The target was 5-formyltetrahydrofolate cyclo-ligase from Alphaproteobacteria.

Target sequence: MGMNLQNISDKKKSLRKTAIQERELTSKYKRDKFATKLVNISHHYLSDGAIIAGYYPIKTELDIMPLMKHLSIVGHKILLPCITDSKILEFRDWDINKAILTQNIYAIPEPIEGQLLIPDYVYVPALLYDKNKYRLGYGGGFYDATIDYYRKNFSTKFIGVCYPANIKNNIYHEKHDQKVDFVIDLGKKYIID

Starting minibinder: MELTEEEKELLEDIEEFADYAESFGKRQAKLLNSGLSKEEKAEKISEGLELFIFIFIVLFVQR

Predicted structure:
Amino acid sequence: MGMNLQNISDKKKSLRKTAIQERELTSKYKRDKFATKLVNISHHYLSDGAIIAGYYPIKTELDIMPLMKHLSIVGHKILLPCITDSKILEFRDWDINKAILTQNIYAIPEPIEGQLLIPDYVYVPALLYDKNKYRLGYGGGFYDATIDYYRKNFSTKFIGVCYPANIKNNIYHEKHDQKVDFVIDLGKKYIID
Amino acid sequence: MELTEEEKELLEDIEEFADYAESFGKRQAKLLNSGLSKEEKAEKISEGLELFIFIFIVLFVQR
């Protein structure tokens, strides 16, 4: 008899707990270093002038802010995700130096001004990624719904980012779980595609 | 001669920073030679320098 939905849910809960514990062991120096590595690798895969959506890092998430600053400096338009009633994220233009952010119902900062745009690339945070490009997120299901919608309607590419320790060979996935398009492996300086 | 893991990591950081610095230098030179106003040049050059300094500090000073 194969694994049922309850067993998958229990294994996912255990994996989240372990990933959170591992993430808490990452020193500030290591976190900052991975932030700089993310900047350095970005020119290998981003097209000139692309519209890029990041995320506002919370808690122990990989700090994407140095990258977002770099992308703004080199001329990319930068977006942040905004929650909607439909669970499909929208993305607003964000001036990283000047724009005001307000916390949404999940206490995550999001822009209240700026034009809604369709990104060319979206950086997707997660607790874990696997070698097949599935992720285990904090919850909510927003990125699964968003990836499904954008992939069907636009040419947006989704870029998985997490700490190298959080990249696993295989994690459990369900029928509705969505792969990202590639995962950045900051520990090995290459892209899982 | 055998390098320690710390020495290997430092060499990798030097190589990565060299690539970044080359790109940075080209961007700063382009800004200096652009048709932007004096104020716009100063602002954009300063933004780039702040990020450059942050990366240098993380890779070489915070170790």

Every structure and binding effect here, however believable, was computed rather than measured.

## Step 1: Arg27 and Gln62

R27I+Q62N was expected to help, and it became the template, the design on which further swaps were made. Like the arginine before it, Ile27 rested on the target's Val74, plausibly a better match for that nonpolar spot. Asn62 only grazed target Tyr29, where glutamine had packed, and binder Lys44 gained a hydrogen bond to the backbone of target Ser72. Neither swap could be credited alone.

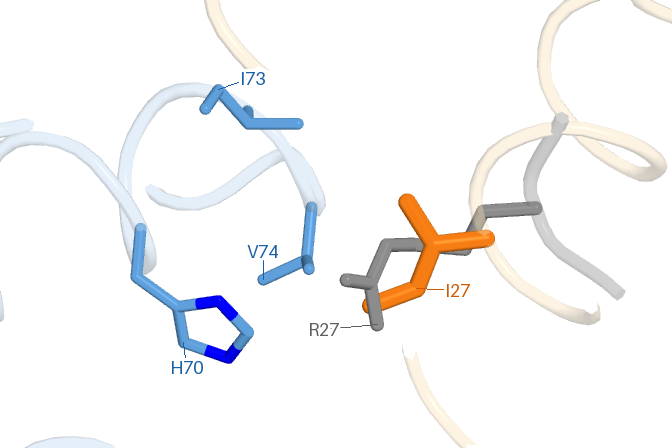
R27I beside His70, Ile73 and Val74, with the old side chain gray, the new one orange and target residues blue. Throughout, dashed lines are the polar contacts of just the one model drawn; only those that persist from model to model count as bonds in the text.

## Step 2: Glu16 and Phe54

With E16D+F54L, little change was expected, so the template stayed. The shorter Asp16 kept the salt bridges to target Lys37 and Lys189 and added a backbone hydrogen bond with Asn40. Leu54 lost the packing on target Pro66, while binder Glu12 and Tyr20 picked up polar contacts. Perhaps gains and losses cancelled.

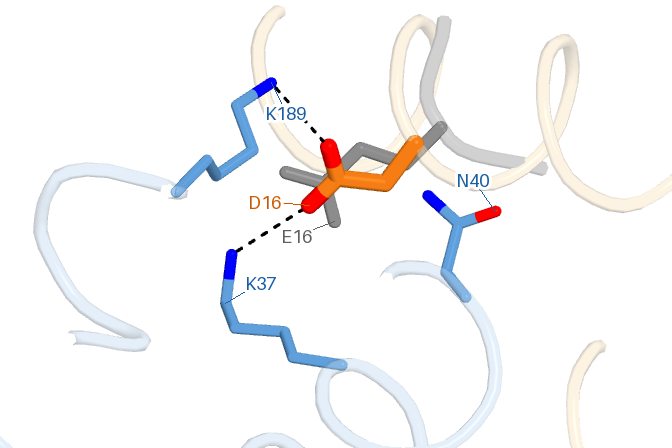
E16D among target Lys37, Asn40 and Lys189.

## Step 3: Phe54 and Val58

F54Y+V58D was expected to hurt badly. Phe54 had lain against target Pro66, and Val58 against Asp32, Lys33 and Thr36. The variant could not be placed reliably, so its contacts were unknown, though putting an acid beside the target's Asp32 seemed a likely problem.

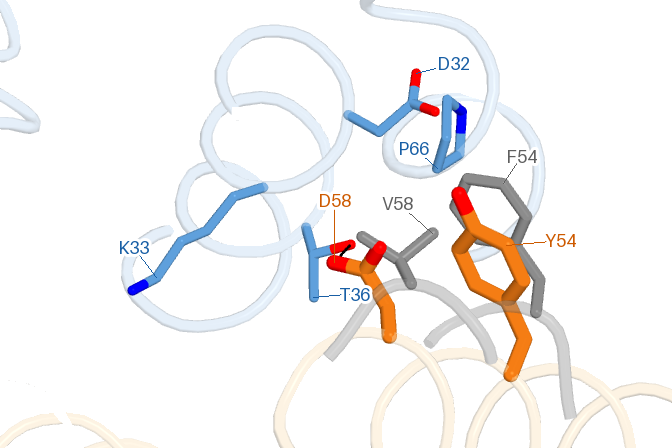
F54Y+V58D with target Asp32, Lys33, Thr36 and Pro66.

## Step 4: Lys44 and Asn62

Next came K44S+N62V, expected to hurt a great deal. Ser44 lost lysine's hydrogen bond to the backbone of target Ser72, presumably for lack of reach. Val62 packed more fully on target Tyr29 than asparagine had, but that did not rescue the pair.

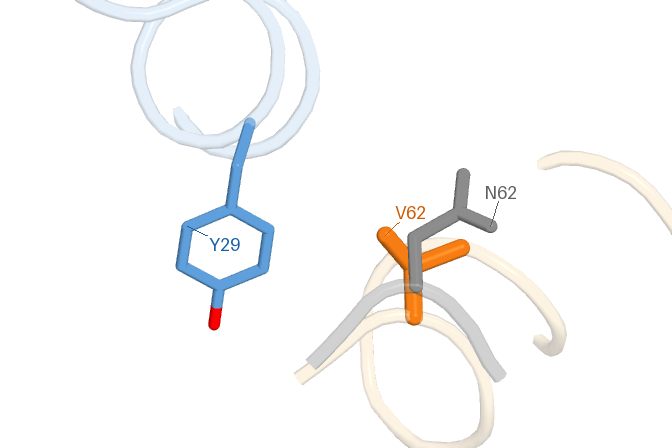
N62V next to target Tyr29.

## Step 5: Asp13 and Gly48

The swaps D13W+G48S were expected to hurt severely. Tryptophan removed the charge that had paired with target Lys33, and serine added a side chain where glycine had skimmed target Ile73. Either might have mattered, but no dependable bound structure emerged to explain the result.

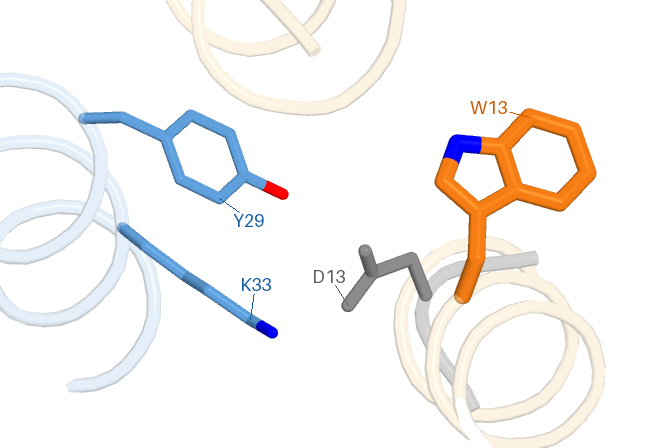
D13W near target Tyr29 and Lys33.

## Step 6: Asp13, Glu47 and Ile55

Together, D13H+E47P+I55F were expected to hurt greatly. His13 traded the salt bridge with target Lys33 for a hydrogen bond and packing. Pro47 still touched target Ile73 but lost the hydrogen bond to Asn97, and proline may have disturbed the binder's second helix. Phe55 reached target Val39 as well as Thr36, yet binder Glu16, Lys44 and Leu59 all lost contacts.

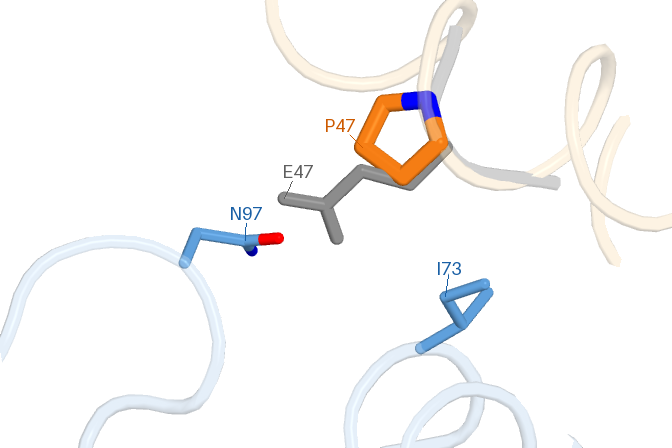
E47P beside target Ile73 and Asn97.

## Step 7: Glu16 and Asp19

E16D+D19E was expected to help and was carried forward as the template. Asp16 preserved the salt bridges to target Lys37 and Lys189. Glu19, one carbon longer than the unengaged aspartate it replaced, now also paired with Lys189. That extra reach may have contributed, although the swap was never tested alone.

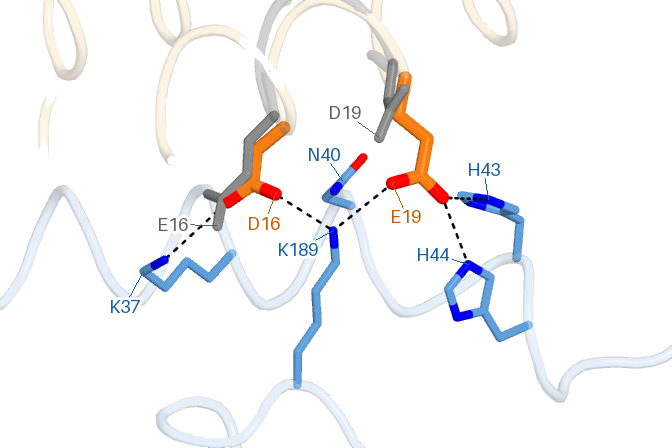
E16D+D19E facing target Lys37, Asn40 and Lys189.

## Step 8: Glu19 and Phe54

E19T+F54M was expected neither to help nor to hurt, leaving the template as it was. Thr19 gave up target Lys189 and only brushed Asn40, but binder Glu12 took up a bridge to that lysine, possibly compensating. Met54 kept the packing on target Pro66, suggesting that an aromatic ring was not essential there.

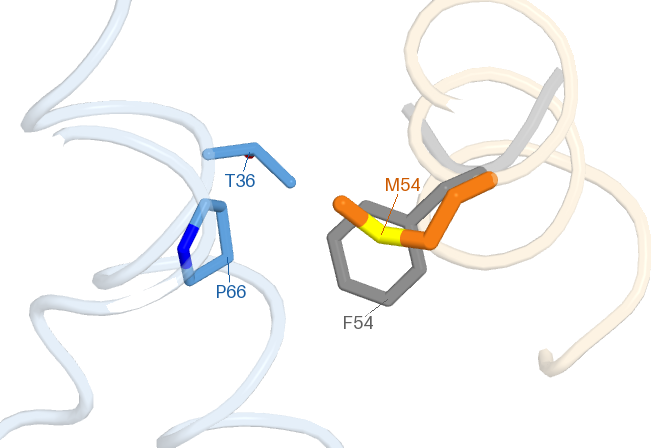
F54M near target Thr36 and Pro66.

## Step 9: Val58, Leu59 and Arg63

Near the binder's C-terminus, V58A+L59M+R63S was expected to hurt sharply. The smaller Ala58 held on to target Asp32 but lost Lys33 and Thr36, and residue 59 shifted from Lys33 to Thr36. Ser63 settled on target Tyr29 and removed a positive charge close to Lys33. Any relief from that repulsion was apparently outweighed, perhaps by the lost packing.

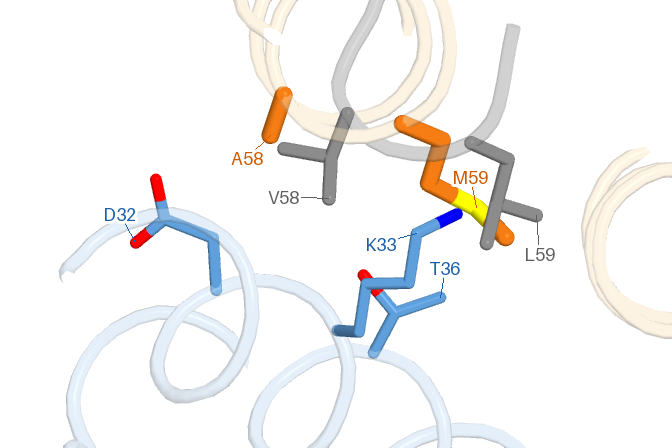
V58A+L59M against target Asp32, Lys33 and Thr36.

## Step 10: Ile27 and Leu51

I27V+L51F was expected to hurt heavily. Val27 still met target Val74, and Phe51 spread beyond leucine's partners, Pro66 and His70, to target Val39, Lys69 and Ile73. However, binder Val58 and Leu59 lost packing around target Lys33 and Thr36. The larger ring may have levered that end of the helix away, so a local gain in contact could have carried a distant cost.

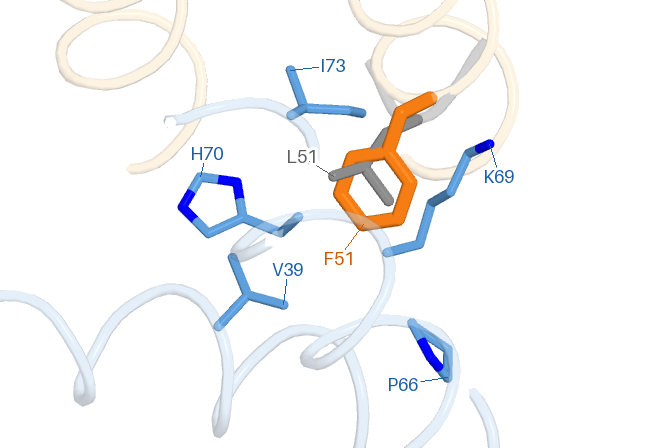
L51F among target Val39, Pro66, Lys69, His70 and Ile73.

## Step 11: Glu9, Phe54 and Asn62

The combination E9Q+F54Q+N62V was expected to hurt a lot. Neutral Gln9 lost the salt bridge to target Lys33, and polar Gln54 only skimmed Pro66 and Lys69, where phenylalanine had packed on the proline. Val62, like asparagine, scarcely met target Tyr29. Lost charge pairing and lost nonpolar packing were both plausible causes.

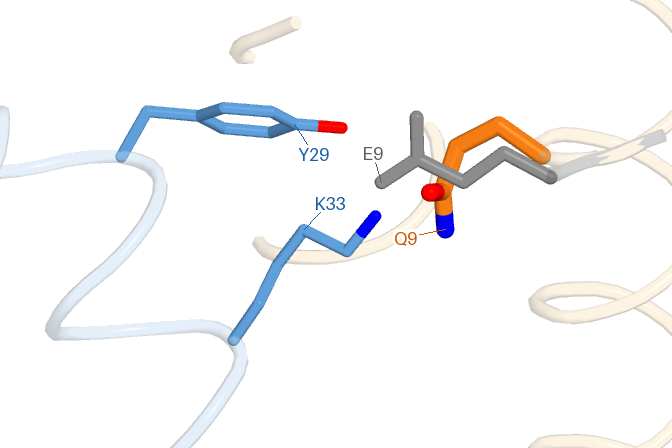
E9Q beside target Tyr29 and Lys33.

## Step 12: Gly25, Leu31 and Glu47

G25V+L31I+E47Q, expected to help, became the template. Gln47 kept glutamate's contact with target Ile73 and hydrogen bond to Asn97, and now packed against Asn97 too. Binder Glu43 gained a salt bridge to target Lys98, and binder Leu51 regained target Ile73. Position 25 stayed off the interface and position 31 at its fringe, so contacts did not explain any part they played.

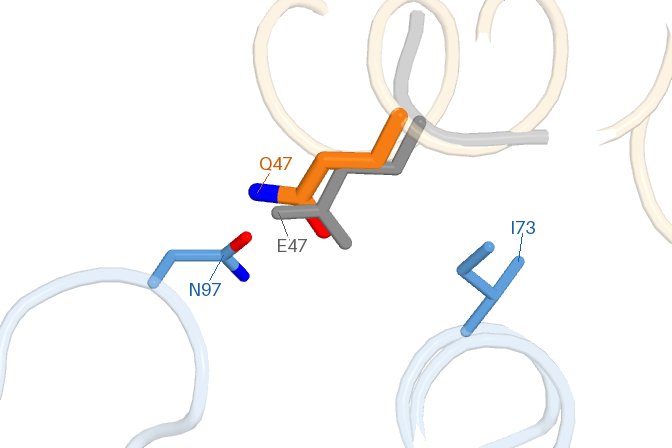
E47Q with target Ile73 and Asn97.

## Step 13: Asp16 and Tyr20

Two leucines, D16L+Y20L, were expected to hurt. Leu16 lay against target Thr36 and Asn40 but could not form aspartate's bridges to Lys37 and Lys189. Leu20 kept tyrosine's contact with target Val39 and added Asn40. The missing acid was a likely cause, though binder Leu51 and Val58 also lost some packing.

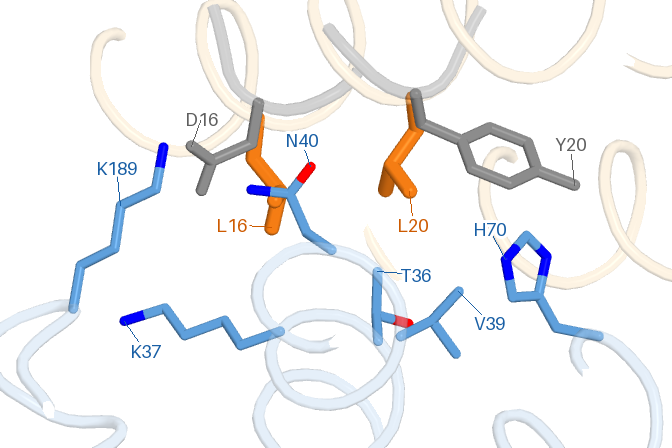
D16L+Y20L near target Thr36, Lys37, Val39, Asn40 and Lys189.

## Step 14: Glu6, Tyr20 and Phe56

No real difference was expected from E6D+Y20T+F56Y, and the template was retained. Positions 6 and 56 had no lasting contact with the target before or after. Thr20 exchanged packing on target Val39 for a hydrogen bond to Asn40, perhaps a roughly even trade.

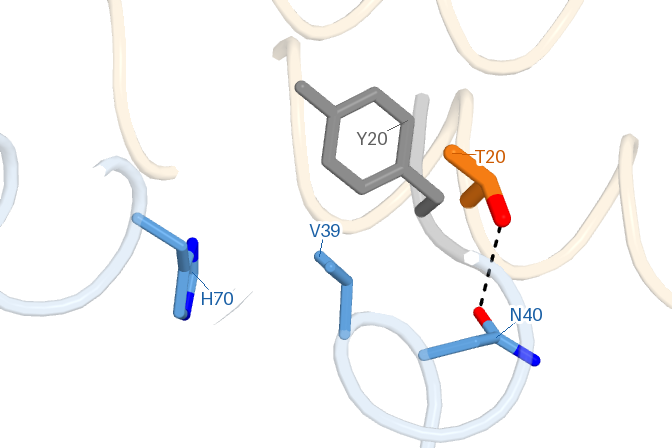
Y20T beside target Val39, Asn40 and His70.

## Step 15: Asp13 and Lys44

D13R+K44R was expected to hurt. Reversing the charge at position 13 broke the bridge to target Lys33, and Arg13 turned to Tyr29, although binder Glu12 took over the lysine. Arg44 bonded to the target backbone at Ile73 instead of Ser72. Binder Ile55 and Val58 both lost target Thr36, suggesting a less well seated helix.

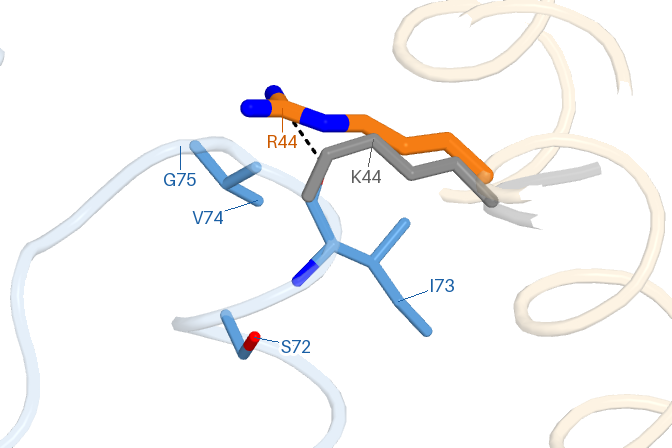
K44R along target Ser72, Ile73, Val74 and Gly75.

## What the predictions favored

The best design came from step 12 and was predicted to bind far better than the start. It combined R27I+Q62N, E16D+D19E and G25V+L31I+E47Q.

Final sequence: MELTEEEKELLEDIEDFAEYAESFVKIQAKILNSGLSKEEKAEKISQGLELFIFIFIVLFVNR

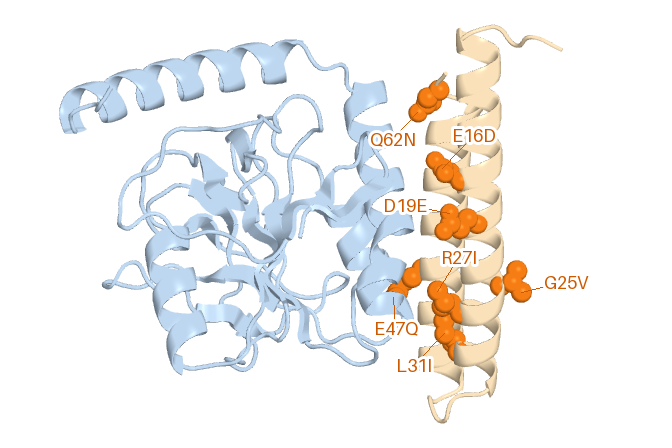
The final complex, with the target pale blue, the binder pale orange and side chains changed from the start as orange spheres.

On the binder's first helix, the predictions favored acids facing the target's lysines: Glu9 and Asp13 for Lys33, Glu12 for Lys37, and Asp16 for Lys37 and Lys189. Farther along, nonpolar Ile27 covered target Val74.

On the second helix, they favored nonpolar side chains of fitting size: Leu51 against target Pro66, His70 and Ile73, phenylalanine or perhaps methionine at 54 against Pro66, and Ile55, Val58 and Leu59 across the patch formed by Asp32, Lys33 and Thr36. Polar partners completed the interface, with binder Glu43 meeting target Lys98, Lys44 the backbone of Ser72, and Gln47 Asn97. Binder positions 6, 19, 20 and 56 appeared more forgiving.

Because the swaps came in groups, the warnings remained inferences. The predictions disfavored designs that removed the acids at 9, 13 or 16, shortened Lys44, put proline at 47, enlarged Leu51, or made Val58 smaller or acidic.